Nanobody design against an HTH arsR-type domain-containing protein

Target, an HTH arsR-type domain-containing protein: MTTATPAAGSRDLPHPVREDIRLEAVLHALSDPMRLQIVRELAAERTELTCSQFVLPVTKSTSTHHFRVLREAGVIRQCYRGTAKMNGLRRDDLDDLFPGLLDALLAAAARQAARLGG

Starting nanobody, numbered sequentially along the chain: QLQLQESGPGLVKPSETLSLTCTVSGGSVDNDLYVWGWIRQPPGKGLEWIGHINYLGKSRYNPSLENRVTISVDTSKNQFSLKLSSVTAADTAVYYCARGHWLGTPASFLSGGYRGQGTLVTVSS

In silico complex, binder last:
């Protein structure tokens, strides 16, 4: 029996395919302190997080903008698990396209956060 | 200079709610640079991060506790609070309130920064 599943993809958000991810777009997306912190927390957790699990000093609407910028650059994947929108790093894609970049950025960001905020 | 002081009952019965307040002086909870958190140390164990909240009321909790924890902030009183529901003997610990930087991580609360003297809360019949 062929079943027509309700269009789960109707809740999917647009993401660039791996081949369309551009280095300069990734660097631009990471050049903001809010977006850099989002990426640091995703890397530290090694899992997916909801938007509400980030405690940023900005409004919800501003946070939503930052997640969109990261998604459209190909840095994060947003997907639904049930009713929850989850955020995860596209680490496999980024490591394949730009070997060593994400790890170096994360190390530098950790040193900066320790210097600026302890 | 910044000071944080925990207050609340030192004895809580099992199944009830543990409630603590942290009063901040020499600084303001209404400050976008910082987050305000709770940590605890059970007897003979290491420090455990419970959760934290920022001036906008956004909070994040330790996944192991998140279904029982509420952290609130009251900027008008320069205070923030912890409620931990359905307590058991395992929740007996010294509880500390602490200030962290918004750039920090939960681990940052455990390794330093500004924290209060701590208050022992015993869960016992």
């Amino acid at each position: 029996m062929t079943t027509a599943t309700p269009a789960a993809g109707s809740r999917d958000l647009p993401h660039p395919v791996r081949e369309d991810i551009r280095l300069e777009a990734v660097l631009h997306a990471l050049s903001d302190p809010m977006r850099l912190q989002i990426v640091r927390e995703l890397a530290a957790e090694r899992t997916e997080l909801t938007c509400s699990q980030f405690v940023l000093p900005v409004t919800k609407s501003t946070s939503t903008h930052h997640f969109r910028v990261l998604r459209e650059a190909g840095v994060i994947r947003q997907c639904y698990r049930g009713t929850a929108k989850m955020n995860g790093l596209r680490r496999d894609d980024l490591d394949d396209l730009f070997p060593g970049l994400l790890d170096a950025l994360l190390a530098a960001a950790a040193r900066q956060a320790a210097r600026l905020g302890g | 200079q910044l000071q944080l002081q925990e207050s609340g009952p030192g004895l809580v019965k099992p199944s009830e709610t543990l409630s603590l307040t942290c009063t901040v002086s020499g600084g303001s909870v209404d400050n976008d640079l910082y987050v305000w958190g709770w940590i605890r140390q059970p007897p003979g164990k290491g420090l455990e991060w419970i959760g934290h909240i920022n001036y906008l009321g956004k909070s994040r909790y330790n996944p192991s506790l998140e279904n029982r924890v509420t952290i609130s902030v009251d900027t008008s009183k320069n205070q923030f609070s912890l409620k931990l529901s359905s307590v058991t003997a395992a929740d007996t610990a010294v509880y500390y309130c602490a200030r962290g930087h918004w750039l920090g991580t939960p681990a940052s609360f455990l390794s330093g920064g500004y924290r209060g003297q701590g208050t022992l809360v015993t869960v016992s019949s």

All structures and binding outcomes here are computed predictions, not measurements.

1. Q: Would swapping the binder's Tyr55 to Asp give better or worse predicted binding than the starting design? A: Far worse. In CDR2, Tyr55 rests against target Pro57 and hydrogen bonds to its backbone, whereas the Asp variant cannot be placed reliably on the target. A short, charged side chain is probably a poor substitute for a ring lying on a nonpolar proline. The starting design remains the parent, the best design so far and the base for the next step.

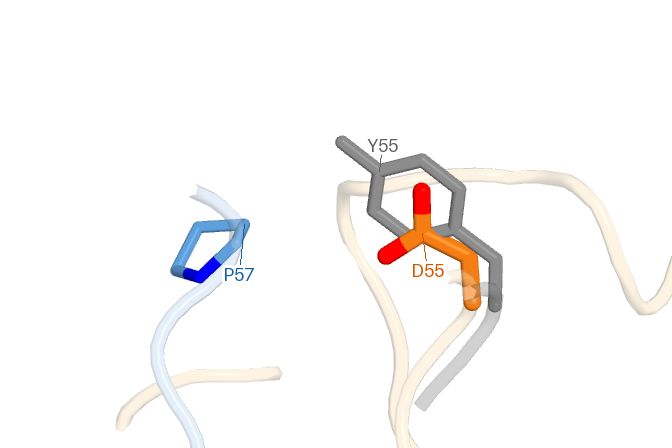
Tyr55 to Asp is overlaid on the parent's pose beside target Pro57, with the old side chain gray, the new one orange and the target blue. Only one of the repeated predictions is pictured each time, with dashes for its possible hydrogen bonds; the text goes by what most predictions agree on, which may be fewer bonds.

2. Q: Does swapping Asp32 to Ser and Val35 to Tyr impair predicted binding? A: Yes, severely. These CDR1 residues only graze the target, Asp32 at Pro57 and Val35 at Val55, yet the variant yields no convincing complex. The much larger tyrosine may not fit where valine sits, although this step does not separate the swaps. Neither is kept.

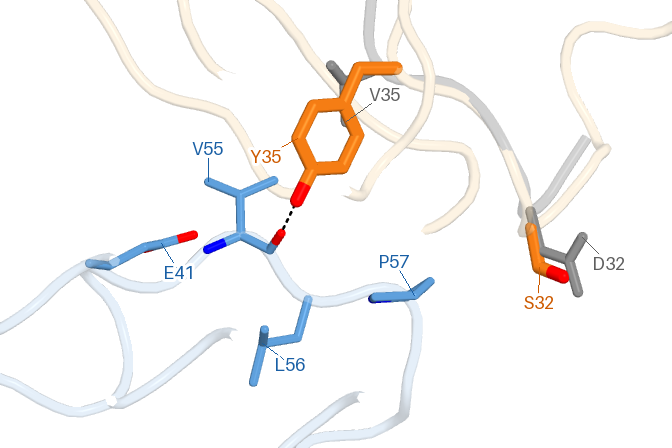
Val35 to Tyr and Asp32 to Ser are shown with target Glu41, Val55, Leu56 and Pro57.

3. Q: Where does the variant with Asn54 to Tyr and Arg60 to Tyr land relative to the parent? A: Far below it in predicted binding. In the parent's CDR2, Asn54 sits against target Val55 and hydrogen bonds to the backbone of target Leu56, while Arg60 forms salt bridges with target Glu41 and Glu45. The variant's placement is uncertain. Tyrosine offers neither a compact amide nor a positive charge, so either swap could be responsible, and both are dropped.

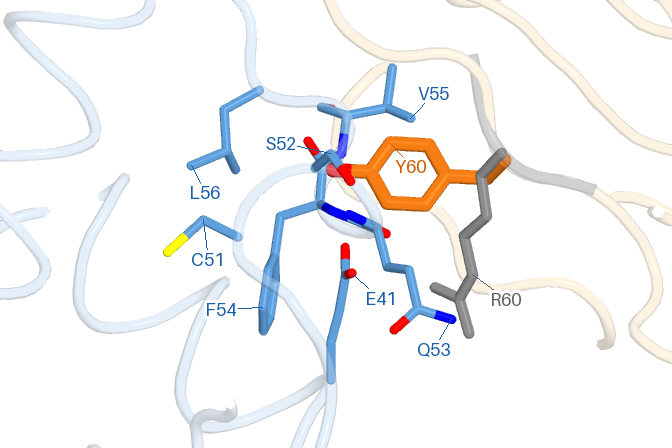
Arg60 to Tyr is overlaid on the parent's pose near target Glu41, Ser52, Gln53 and Val55.

4. Q: Would swapping the binder's Leu56 to Met make predicted binding better or worse? A: Neither; it is about the same. Leucine at this CDR2 position leans on target Val58, and methionine does likewise. Both are hydrophobic and similar in size, which probably lets them cover the valine about equally well. The parent keeps its leucine.

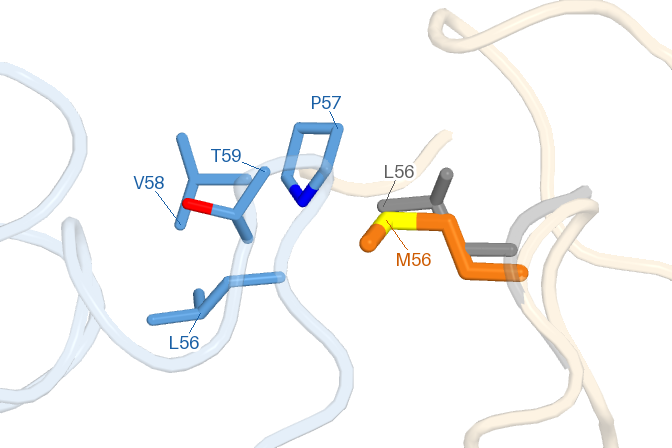
Binder Leu56 to Met is shown with target Leu56, Pro57, Val58 and Thr59.

5. Q: Does swapping Asp32 to Glu and Lys58 to Asn impair predicted binding? A: No, it improves it. Glu32 skims target Pro57 just as Asp did. In CDR2, Lys58 lightly touches target Val55, Leu56, Val58, Lys60 and Ser63, and Asn58 stays near only the hydrophobic members of that group. Elsewhere, binder Leu103 gains packing against target Ala113. Removing a positive charge beside target Lys60 may relieve repulsion, but neither swap is tested alone. Both pass into the new parent.

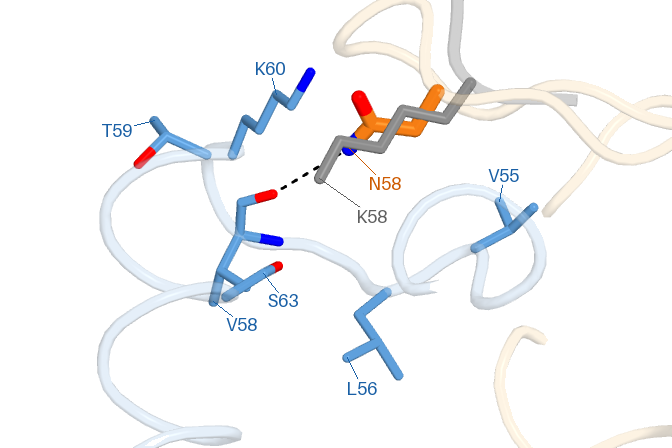
Lys58 to Asn is shown with target Val55, Leu56, Val58, Lys60 and Ser63.

6. Q: Where does the binder with Leu56 to Tyr and Trp102 to Tyr land relative to the parent? A: Far below it, by prediction. Binder Leu56 lies against target Pro57 and Val58, and Trp102 in CDR3 nestles among target Pro33, Met34, Gln37, Leu56 and Pro57. With the tyrosines, no dependable binding arrangement emerges. Tyrosine may be too small to replace the tryptophan on this largely nonpolar patch, too bulky to replace the leucine, or both. The parent stands.

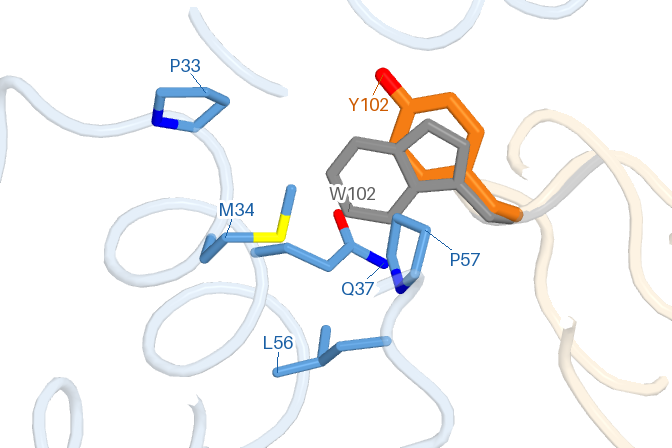
Trp102 to Tyr is overlaid on the parent's pose among target Pro33, Met34, Gln37, Leu56 and Pro57.

7. Q: Would the variant with Asn54 to Arg and Tyr55 to Asn be expected to bind better or worse than the parent? A: Much worse. These CDR2 neighbours hold the target loop from Val55 to Pro57 through packing and hydrogen bonds to its backbone, and the variant has no well-defined position on the target. Arginine is plausibly too long for the close approach that Asn54 makes, while asparagine at 55 has no ring to cover the proline. Both swaps are discarded.

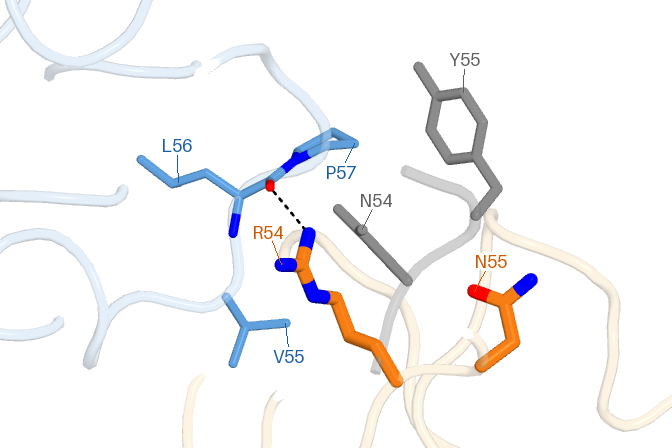
Asn54 to Arg and Tyr55 to Asn are shown with target Val55, Leu56 and Pro57.

8. Q: Does swapping Asn54 to Phe and Gly104 to Glu impair predicted binding? A: Yes, greatly, and the modelled complex becomes unreliable. The phenylalanine side chain cannot make the hydrogen bond that Asn54 offers to the backbone of target Leu56. Gly104 in CDR3 brushes target Gln37 and Glu41, so glutamate there would bring bulk and negative charge close to another acid. Either could explain the result, and the parent is unchanged.

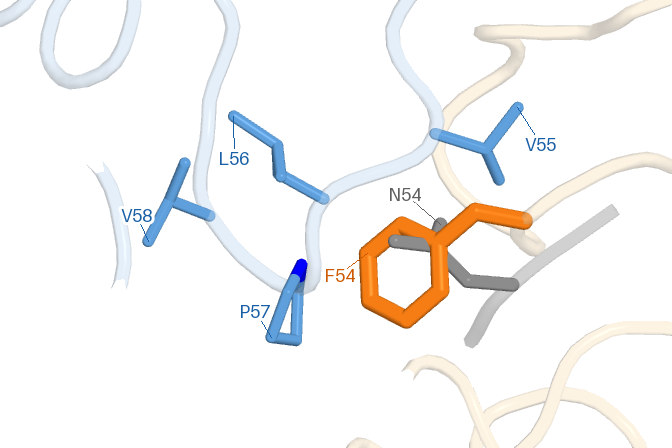
Asn54 to Phe is shown with target Val55, Leu56, Pro57 and Val58.

9. Q: Where does the Arg60 to Asn variant land relative to the parent? A: Far below it in predicted binding. Binder Arg60 pairs with Glu41 and Glu45 on a target helix, and this swap alone leaves the binder without a trustworthy placement. Asparagine is shorter and neutral, which suggests that this acidic patch calls for arginine's reach, its charge or both. Arg60 stays.

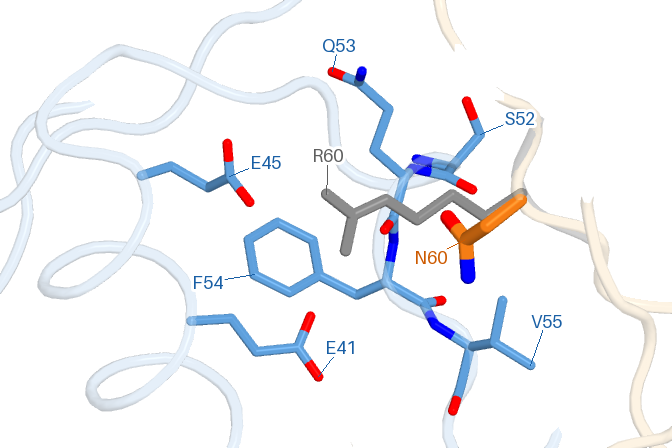
Arg60 to Asn is overlaid on the parent's pose near target Glu41, Glu45, Ser52 and Gln53.

10. Q: Would the variant with Tyr55 to Phe and Pro106 to Leu be expected to bind better or worse than the parent? A: Better. Phe55 still rests on target Pro57 but gives up the hydrogen bond to its backbone, so the ring seems to matter more than the hydroxyl. Position 106 in CDR3 makes no lasting target contact as either residue, and binder Arg60 loses its salt bridge to target Glu41. The contacts do not explain the gain, and neither swap can claim it alone. Both are carried forward.

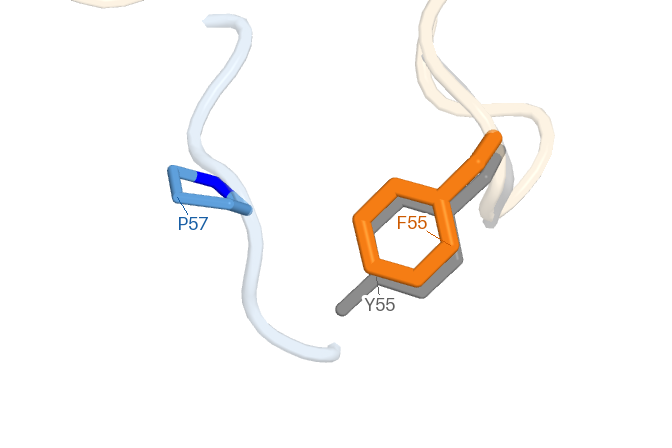
Tyr55 to Phe is shown beside target Pro57.

11. Q: Does swapping the binder's His52 to Arg and Leu56 to Val impair predicted binding? A: Yes, by a wide margin. In the parent's CDR2, His52 presses on target Val55, and Leu56 on target Pro57 and Val58. No credible fit is found for the variant. A long, charged arginine may suit the target's valine poorly, and the shorter side chain at 56 may fail to reach its partners. Their effects cannot be told apart, and neither swap is kept.

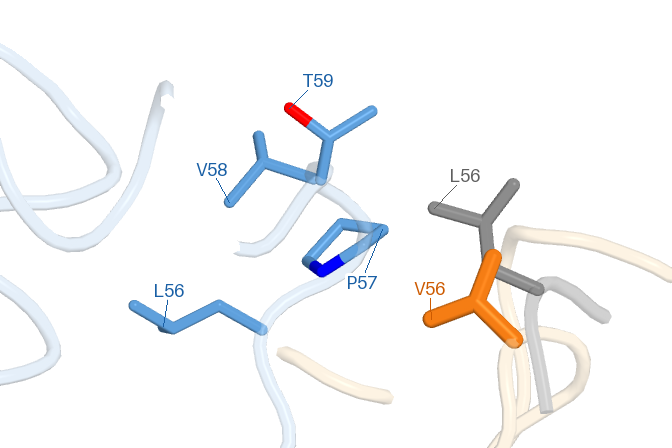
Binder Leu56 to Val is shown with target Leu56, Pro57, Val58 and Thr59.

12. Q: Where does the Glu32 to Ser variant land relative to the parent? A: On par in predicted binding. Both side chains make only glancing contact with target Pro57, so this CDR1 position appears not to need a negative charge. That points toward Val35 to Tyr as the likelier problem in step 2, although the parent has changed since then. Glu32 is retained.

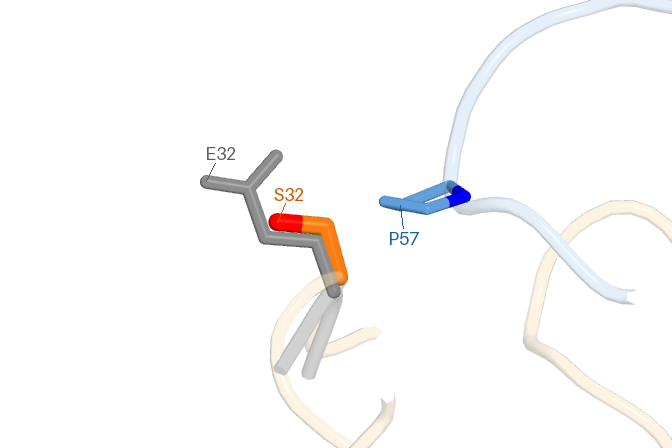
Glu32 to Ser is shown beside target Pro57.

13. Q: Would the Gly100 to Arg variant be expected to bind better or worse than the parent? A: Far better. Gly100 in CDR3 has no persistent contact with the target, and arginine only just reaches target Val55. The clearer changes lie elsewhere: binder His101 gains a hydrogen bond to the backbone of target Leu116 and packing against Gly118, while binder Asn58 settles against target Lys60. Replacing a flexible glycine may steady CDR3 in a shape that fits the target's C-terminal end, which would make the benefit mostly indirect. This variant becomes the parent.

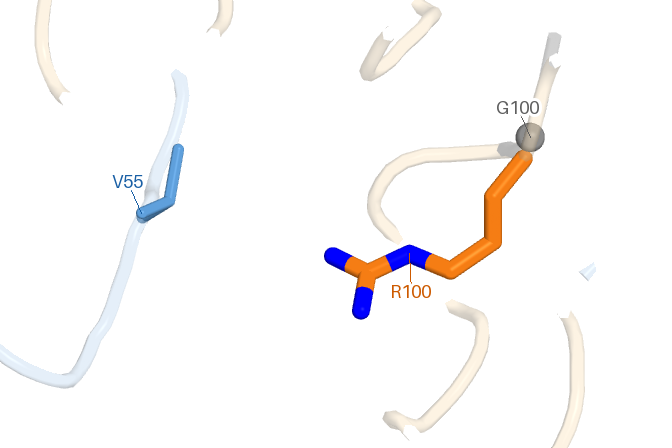
Gly100 to Arg is shown beside target Val55.

14. Q: Does swapping Glu32 to Tyr impair predicted binding? A: No; it is left about the same. Tyrosine lies against target Pro57, which glutamate only grazes, but the closer contact brings no clear benefit. Binder Phe55 and Trp102 already touch that proline, so another ring may have little to add. The parent keeps Glu32.

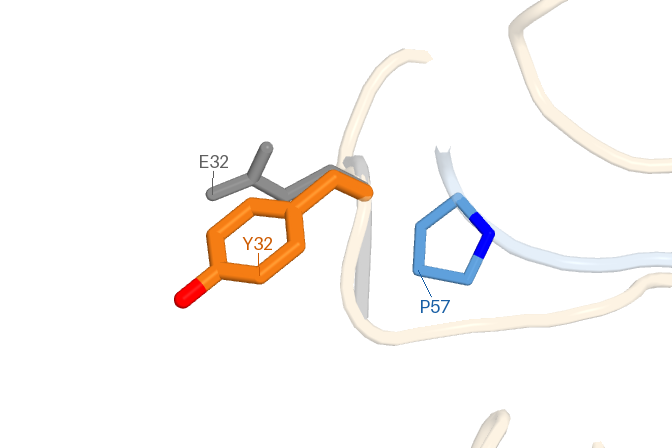
Glu32 to Tyr is shown beside target Pro57.

15. Q: Where does the variant with Leu103 to Lys and Gly104 to Thr land relative to the parent? A: Below it in predicted binding. The CDR3 backbone keeps its hydrogen bonds, from position 103 to target Arg40 and from 104 to target Gln37. However, lysine lacks leucine's packing against target Ala113 and Leu116. Binder His101 also loses its hydrogen bond to target Leu116 and its packing on Gly117, and binder Asn58 no longer rests on target Lys60. A charge on this nonpolar patch is a plausible cause, though threonine may also distort the loop. Both swaps are dropped.

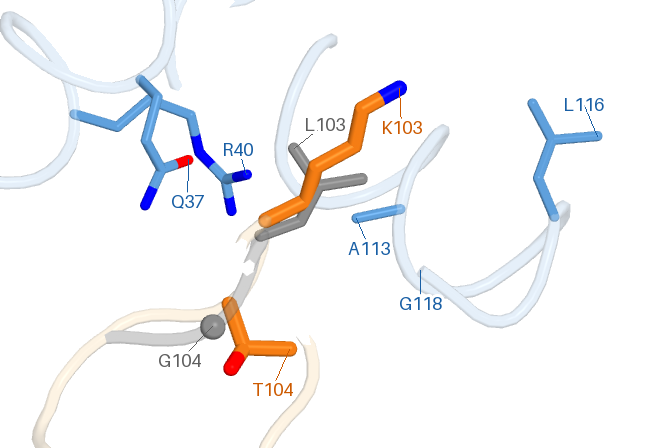
Leu103 to Lys and Gly104 to Thr are shown with target Gln37, Arg40, Ala113, Leu116 and Gly118.

16. Q: Would the Trp102 to Asn variant be expected to bind better or worse than the parent? A: Far worse. Trp102 spans target Pro33, Met34 and Gln37 on a helix and Leu56 and Pro57 on a loop, and its backbone hydrogen bonds to Gln37. With asparagine, the binder cannot be positioned with any certainty. A small polar side chain presumably cannot cover the surface that the broad indole ring does. Trp102 stays.

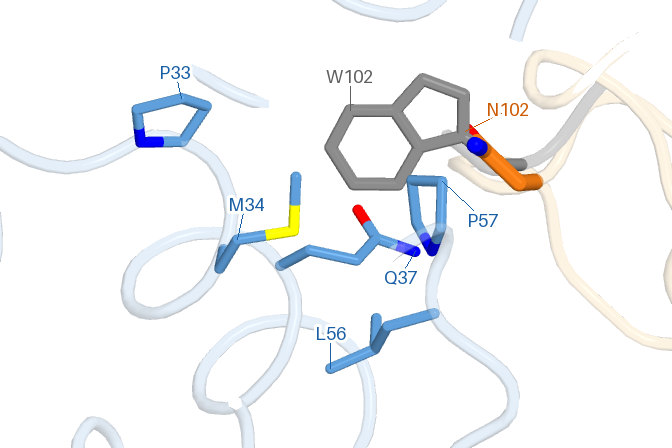
Trp102 to Asn is overlaid on the parent's pose among target Pro33, Met34, Gln37, Leu56 and Pro57.

The best design is the one from step 13, predicted to bind far better than the start. It carries Asp32 to Glu, Tyr55 to Phe, Lys58 to Asn, Gly100 to Arg and Pro106 to Leu.

Final nanobody: QLQLQESGPGLVKPSETLSLTCTVSGGSVDNELYVWGWIRQPPGKGLEWIGHINFLGNSRYNPSLENRVTISVDTSKNQFSLKLSSVTAADTAVYYCARRHWLGTLASFLSGGYRGQGTLVTVSS

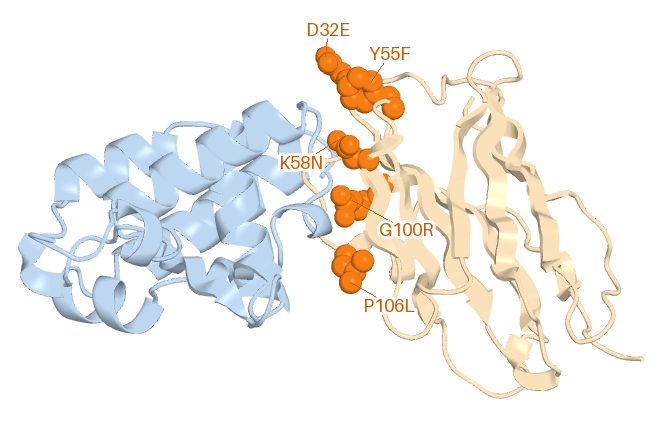
The whole final complex shows the target in pale blue and the binder in pale orange, with side chains that differ from the start as orange spheres.

Against this target, the predictions favor an interface carried by CDR2 and CDR3. In CDR3, they favor tryptophan at 102 to bridge the target's helix and loop, a hydrophobic leucine at 103 against target Ala113 and Leu116, and glycine at 104, with this stretch of backbone hydrogen bonding to target Gln37 and Arg40. Arginine at 100 gives the clearest predicted gain, apparently by helping His101 engage the target's C-terminal end.

In CDR2, the predictions favor His52 and a compact Asn54 against target Val55, an aromatic ring at 55 on target Pro57, and leucine or methionine at 56 on target Val58. They also favor a long, positive arginine at 60 facing target Glu45. A neutral Asn58 near target Lys60 and Leu106 away from the interface belong to the favored design too, though each arrives with another swap. Position 32 is tolerant, with glutamate, serine and tyrosine faring alike.

The swaps most clearly disfavored put small polar or acidic residues at binder positions 55, 60 or 102. On the weaker evidence of paired swaps, the predictions also argue against bulky residues at 35 or 54, arginine at 52, valine or tyrosine at 56, lysine at 103, and glutamate or threonine at 104.